Target, a DUF3168 domain-containing protein from Rhodovulum: MFASKAIRHAIADLLEAAEISVDTPAGRLPVTILRSPPSGGWVKDDALPGIYMYLRREEIRPASMTRSARTITMDLILEARGADAEDQLDDMQRAVERSIAASANLGGLVMEIRPVDAEIHLERGSVIFGARRLSWSVRVEVPRADPSL

Starting minibinder: SLRKLIKKELKVFKEYAPTEILREQYKNRVKKFKEAKTEEDLHQVKHRINVDSWFSDELQEKIKKVN

Structure prediction before any mutation:
């Protein structure tokens, strides 16, 4: 499997297996996991709270004559809505970071995975529309002739 | 007004959307903006424009300057 595809699927499988949920005044809500940005650009209301992911950047450098080192920036987008959107996003971020940290480099699939950045957006209408972009640096080394994991 | 701000953001989004994914997102946001009937609809459109801009550092910086 191509390296970036394998990494994206491993993160999605990890987060789905964690069965992430958040407490709200209306009860405990499951967090929806999507393996790619939603088609058409909207996350429907009943898909919130939710997480989706995409590759934003891949840097490729020689490691040797036959292998390349790849540093991949993976973005996880957390979204929540409601008066308590910030608390939901905090709980989601904690759960994601704990799950990835406990994964031991995605079960040894990668050489390193670490958090590098978090961006925040809050849109304050009659309710809060909140989102966070959590960026992860992922390092792998693969054959130049076949960049698979 | 909220409508004027969204129009300004959409103009920037159109100008600085370098990939096919971002151009498709732009088309969808214009459609949703035209369909928006309530202030809450407009806040949803504005939220989505800003989150979509995260795909590109340049677009994100330009959108931030509008706000």
């Amino acid at each position: 499997m191509f390296a970036s595809k394998a990494i994206r699927h491993a993160i999605a499988d990890l987060l789905e297996a964690a069965e992430i949920s958040v407490d709200t005044p209306a009860g405990r809500l499951p967090v929806t996991i999507l393996r790619s940005p939603p088609s058409g650009g909207w996350v429907k209301d009943d898909a919130l709270p939710g997480i989706y992911m995409y590759l934003r950047r891949e840097e490729i450098r020689p490691a040797s004559m036959t292998r390349s080192a790849r540093t991949i920036t993976m973005d996880l987008i957390l979204e929540a809505r409601g008066a308590d959107a910030e608390d939901q996003l905090d709980d989601m971020q904690r759960a994601v970071e704990r799950s990835i940290a406990a994964s031991a480099n995605l079960g040894g699939l990668v050489m390193e995975i670490r958090p590098v950045d978090a961006e925040i957006h809050l849109e304050r209408g009659s309710v809060i529309f909140g989102a966070r972009r959590l960026s992860w640096s992922v390092r792998v080394e693969v054959p130049r002739a076949d960049p698979s994991l | 007004s909220l409508r004027k701000l969204i129009k300004k953001e959409l103009k920037v989004f159109k100008e600085y959307a370098p990939t096919e994914i971002l151009r498709e997102q732009y088309k969808n946001r214009v459609k949703k903006f035209k369909e928006a009937k309530t202030e809450e609809d407009l806040h949803q459109v504005k939220h989505r424009i800003n989150v979509d801009s995260w795909f590109s550092d340049e677009l994100q910086e330009k959108i931030k300057k509008v706000n």

The site was a stretch of the target's sheet, including Ile77, Glu79, His121 and Phe129 to Arg133, bordered by loops around Trp42 and Ser126. The binder laid its third helix across it, with the second and fourth helices alongside. All structures and binding outcomes here were computed, not measured.

The first design changed binder lysine 32 to tyrosine, at a second-helix position with no steady target contact. The ranking held level. The ring rested against target Lys44, apparently to little benefit, and the starting design remained the baseline.

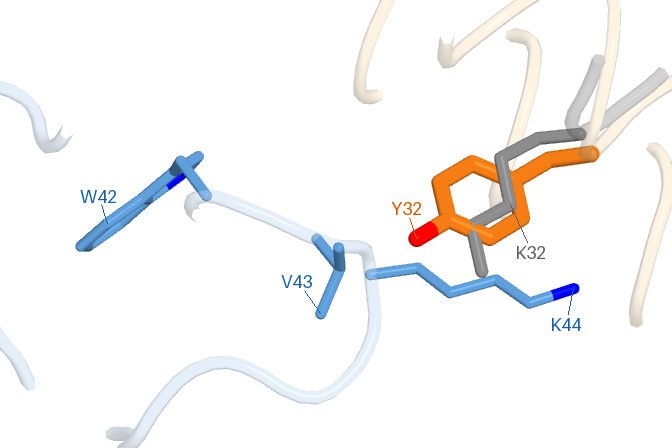
Lysine 32 to tyrosine near target Trp42, Val43 and Lys44, with the old side chain gray, the new one orange and the target blue. In every panel, a dashed line is a polar contact in that particular model; the discussion ignores those that don't recur across predictions.

Third-helix Arg48 lay against target Trp42 and formed a salt bridge with Glu79. Changing arginine 48 to tryptophan left predicted binding about the same. The indole touched target Trp42 and Val43, perhaps making up for the lost charge pair. The edit was not kept.

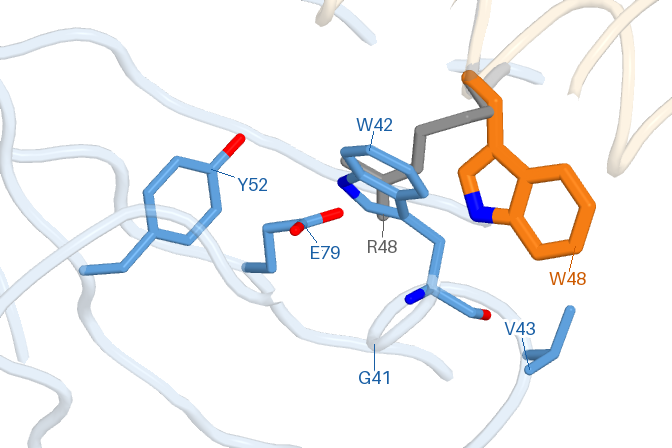
Arginine 48 to tryptophan beside target Trp42, Val43 and Glu79.

Next came valine 51 to asparagine, where the valine only grazed target Tyr52, Ile77, His121 and Ala131. The design ranked lower. Asn51 hydrogen-bonded to target Glu79, but that probably did not repay the cost of placing an amide in largely nonpolar surroundings.

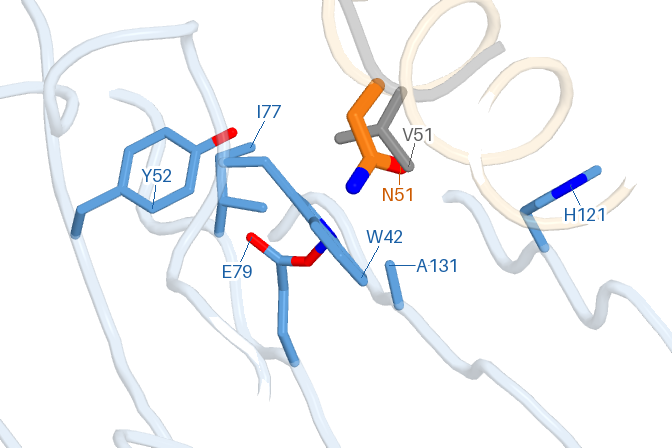
Valine 51 to asparagine among target Tyr52, Ile77, Glu79 and Ala131.

One design combined glutamate 40 to methionine, lysine 46 to tyrosine and aspartate 57 to glutamine. The old residues had, respectively, hydrogen-bonded to target Ser126 and formed salt bridges with Glu123 and Arg56. The modelled interface deteriorated. Met40 met target Ile128 and Phe129, Tyr46 met His121 and Glu123, and Gln57 found no steady partner. Trading polar pairings for packing may have hurt, though no single edit could be blamed.

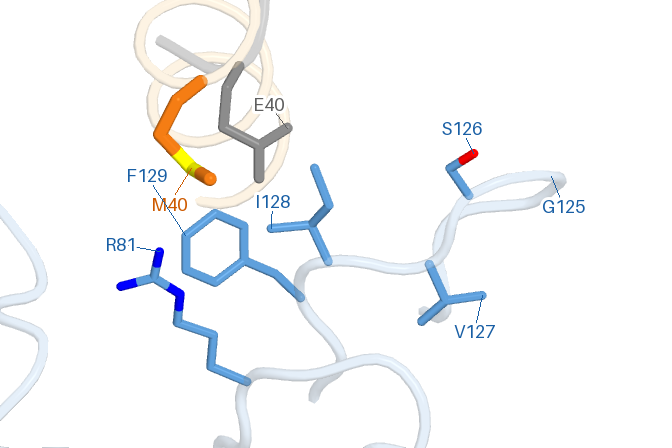
Glutamate 40 to methionine near target Ser126, Ile128 and Phe129.

Arginine 29 to glycine, histidine 47 to phenylalanine and arginine 48 to glutamate were tried together. Arg29 had brushed the target's Trp42 loop, Arg48 had paired with Glu79, and His47 had hydrogen-bonded to Glu79 while lying over His121, Glu123 and Phe129 to Ala131. The ranking hardly moved, and the baseline stood. Phe47 covered the same patch plus target Trp42, Glu48 touched Trp42 without the salt bridge, and Gly29 made no steady contact.

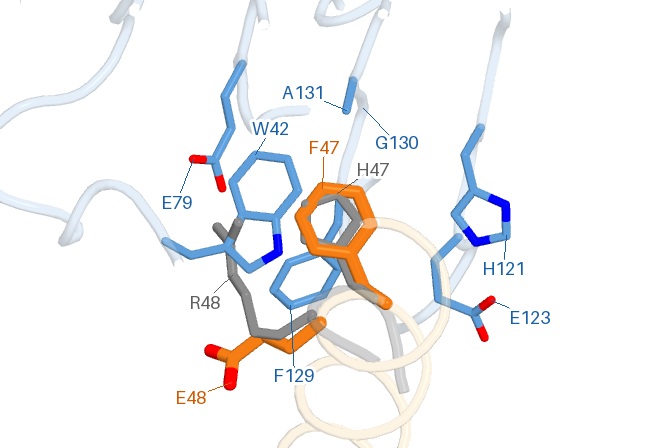
Histidine 47 to phenylalanine and arginine 48 to glutamate near target Trp42, Glu79 and Phe129.

Histidine 47 to phenylalanine was then tested alone, on that same patch of sheet. It was predicted to boost binding and became the baseline. Phe47 lost the hydrogen bond but packed against target Val43, Glu79, His121, Glu123 and Phe129 to Ala131, while binder Val51 settled onto Ala131. A nonpolar ring probably suited the flat surface over target Gly130, and the accompanying edits in the previous design had apparently cancelled this gain.

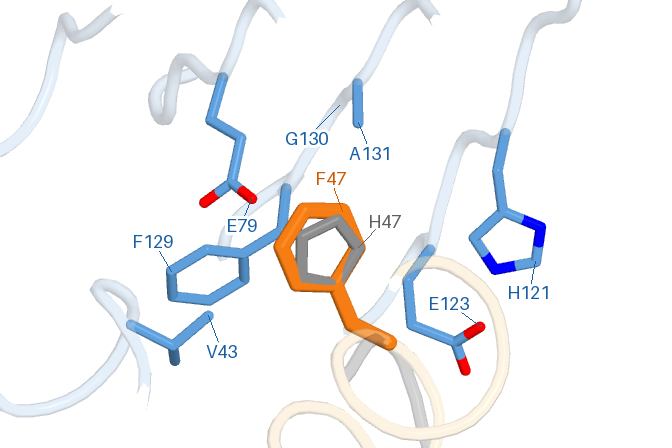
Histidine 47 to phenylalanine over target His121, Phe129, Gly130 and Ala131.

The following design made phenylalanine 47 to valine, tryptophan 54 to tyrosine and lysine 64 to tyrosine. Besides the Phe47 patch, this involved Trp54, which spanned target Ile77, Glu119 to His121 and Ala131 to Arg133, and Lys64, which paired with Glu119. It ranked far lower. No reliable binding arrangement emerged; shrinking both central aromatics was a plausible but unisolated cause.

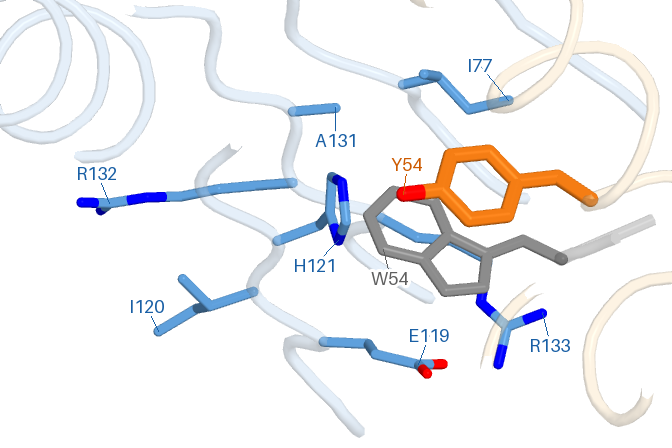
Tryptophan 54 to tyrosine with target Ile77, Glu119, His121 and Arg133.

Asparagine 28 to threonine altered a second-helix residue that only skimmed target Gly40 in this baseline. Predicted binding was essentially unchanged. Threonine made equally faint contact and was not retained.

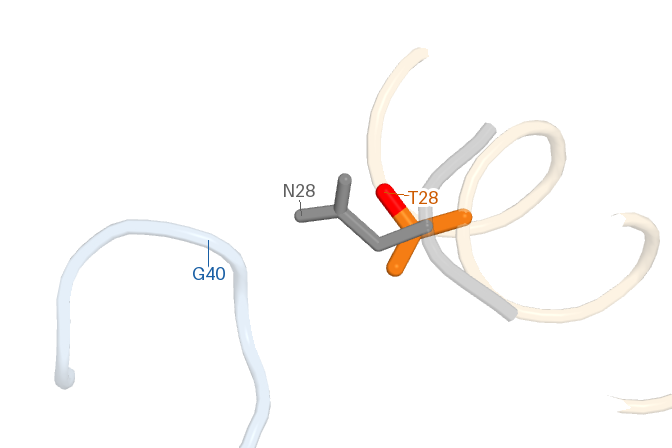
Asparagine 28 to threonine beside target Gly40.

With Val51 resting on target Ala131, the next edit was valine 51 to phenylalanine. The modelled interface deteriorated sharply. The binder could not be placed with confidence, possibly because the ring had too little room. Together with the asparagine result, this suggested a need for something both small and nonpolar.

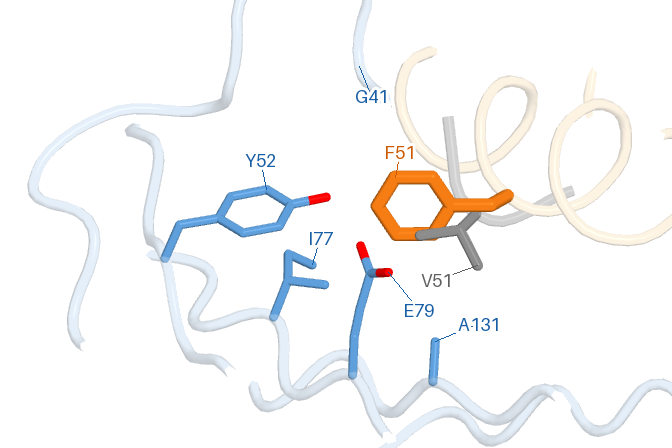
Valine 51 to phenylalanine near target Tyr52, Ile77 and Ala131.

Arginine 29 to leucine replaced a side chain in marginal contact with target Gly40 and Gly41. The design ranked higher and took over as the baseline. Leu29 had no steady target partner, so the contacts did not explain the gain.

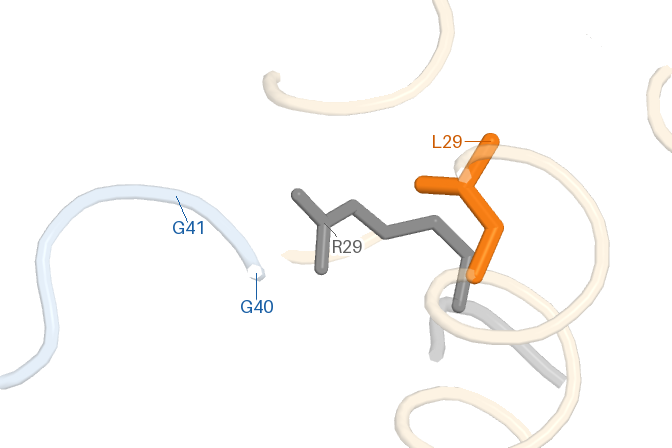
Arginine 29 to leucine near target Gly40 and Gly41.

Binder Phe55 leaned on target Tyr54. Changing phenylalanine 55 to glutamine made no clear difference to the ranking, so the baseline stayed. Glutamine maintained that contact, suggesting a ring was unnecessary, although binder Asp57 lost a salt bridge with target Arg133.

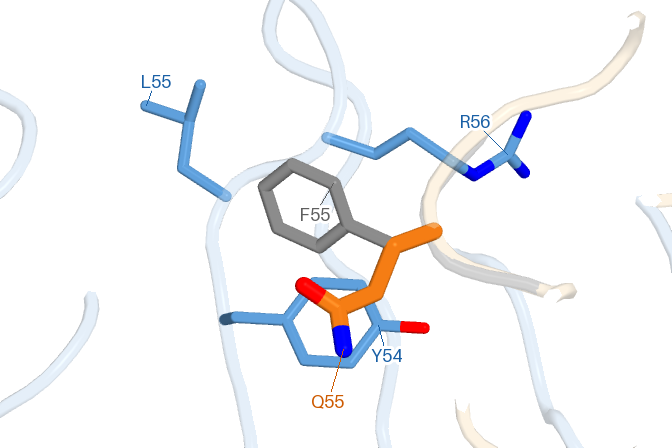
Phenylalanine 55 to glutamine beside target Tyr54 and Arg56.

In the fourth helix, lysine 64 to arginine altered a salt-bridge partner of target Glu119. The design ranked about level and was set aside. Arg64 made no steady contact, so that bridge seemed to contribute little.

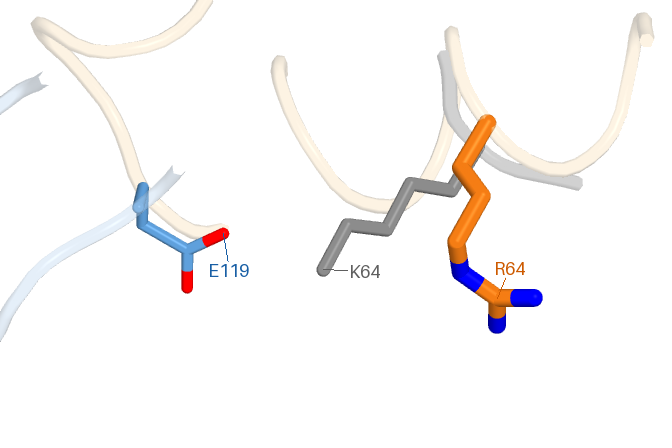
Lysine 64 to arginine near target Glu119.

Glutamate 40 to arginine, glutamine 44 to phenylalanine and phenylalanine 55 to tryptophan changed the residues touching target Ser126, Phe129 and Tyr54, respectively. The set was predicted to diminish binding. Phe44 added target Val43 and Trp55 added Pro37, while Arg40 paired with Asp45 but approached the like-charged Arg81. As with methionine at 40, the hydrogen bonds to target Ser126 vanished, a possible shared cause.

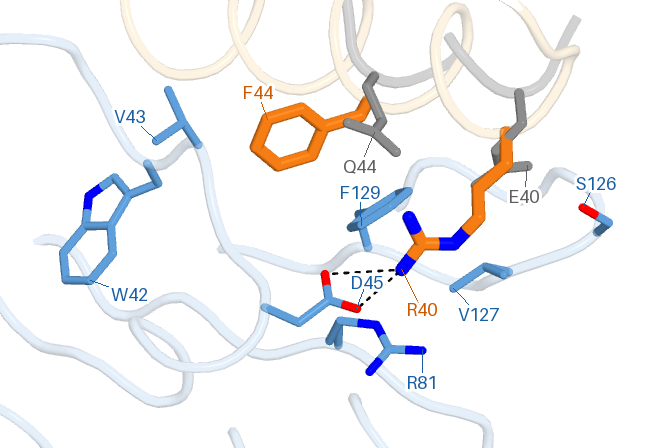
Glutamate 40 to arginine and glutamine 44 to phenylalanine near target Asp45, Arg81, Ser126 and Phe129.

Another design joined glutamine 25 to asparagine, asparagine 50 to isoleucine and phenylalanine 55 to glutamine. Gln25 had lacked a steady partner, Asn50 had touched target His121, and Phe55 had touched Tyr54. The modelled interface improved, and all three edits entered the baseline. Asn25 hydrogen-bonded to the backbone of target Gly41, Ile50 offered His121 a nonpolar surface, and Gln55 stayed on Tyr54. Since glutamine 55 alone had been neutral, the gain probably involved one or both of the other edits.

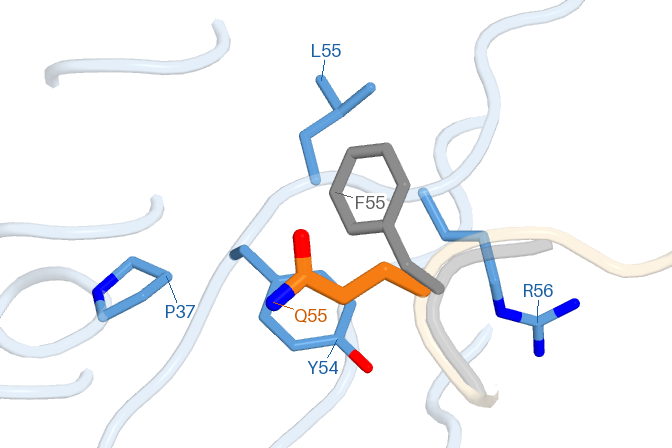
Phenylalanine 55 to glutamine near target Pro37 and Tyr54.

Asparagine 25 to valine, arginine 48 to isoleucine and tryptophan 54 to glutamine followed. Asn25 and Arg48 had both hydrogen-bonded to target Gly41, Arg48 had also engaged Trp42 and Glu79, and Trp54 had covered the strands around His121 and Arg133. Predicted binding fell steeply. Val25 and Ile48 merely rested on target Gly41 and Trp42. Gln54 made backbone hydrogen bonds with target Tyr54 and Arg133 but packed only against Arg133. Lost coverage and lost polar links could both have mattered.

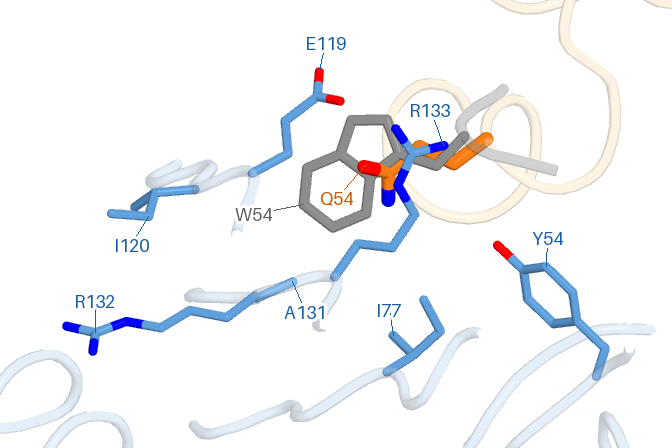
Tryptophan 54 to glutamine near target Tyr54, Ala131 and Arg133.

Glutamate 40 to isoleucine, phenylalanine 47 to tyrosine and tryptophan 54 to leucine altered the link to target Ser126 and both aromatics lying on the sheet. This design ranked much lower. Tyr47 held its patch and hydrogen-bonded to target Glu79 and Gly130, but Ile40 kept only its contact with Val127, and Leu54 only those with Arg133. Losing the broad indole was again a likely contributor.

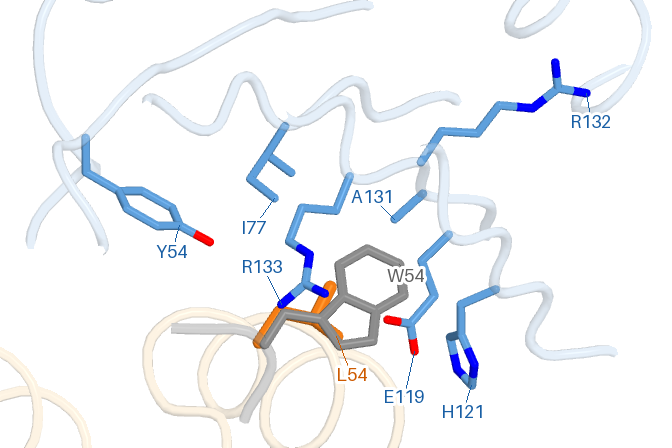
Tryptophan 54 to leucine near target His121, Ala131 and Arg133.

The best design carried Asn25, Leu29, Phe47, Ile50 and Gln55. It ranked far higher than the start, with a confidently modelled interface.

Final sequence: SLRKLIKKELKVFKEYAPTEILRENYKNLVKKFKEAKTEEDLHQVKFRIIVDSWQSDELQEKIKKVN

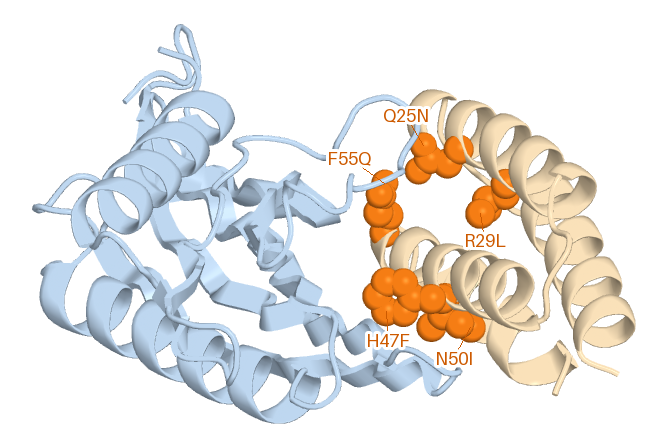
The final complex, with the target pale blue, the binder pale orange and the changed side chains as orange spheres.

Overall, the predictions favored a nonpolar face on the binder's third helix: phenylalanine at 47 over target Gly130, a small valine at 51 against Ala131, and tryptophan at 54 reaching from Glu119 to Arg133. Around it, they favored glutamate at 40 for target Ser126, leucine at 29 for reasons the contacts did not reveal, and, as part of a combined gain, asparagine at 25 for Gly41 and isoleucine at 50 for His121. Binder positions 28, 32, 48, 55 and 64 each tolerated a single edit. The predictions argued against a bulky or polar residue at 51, and against replacing Trp54 or Glu40, although those two were only ever edited alongside other positions.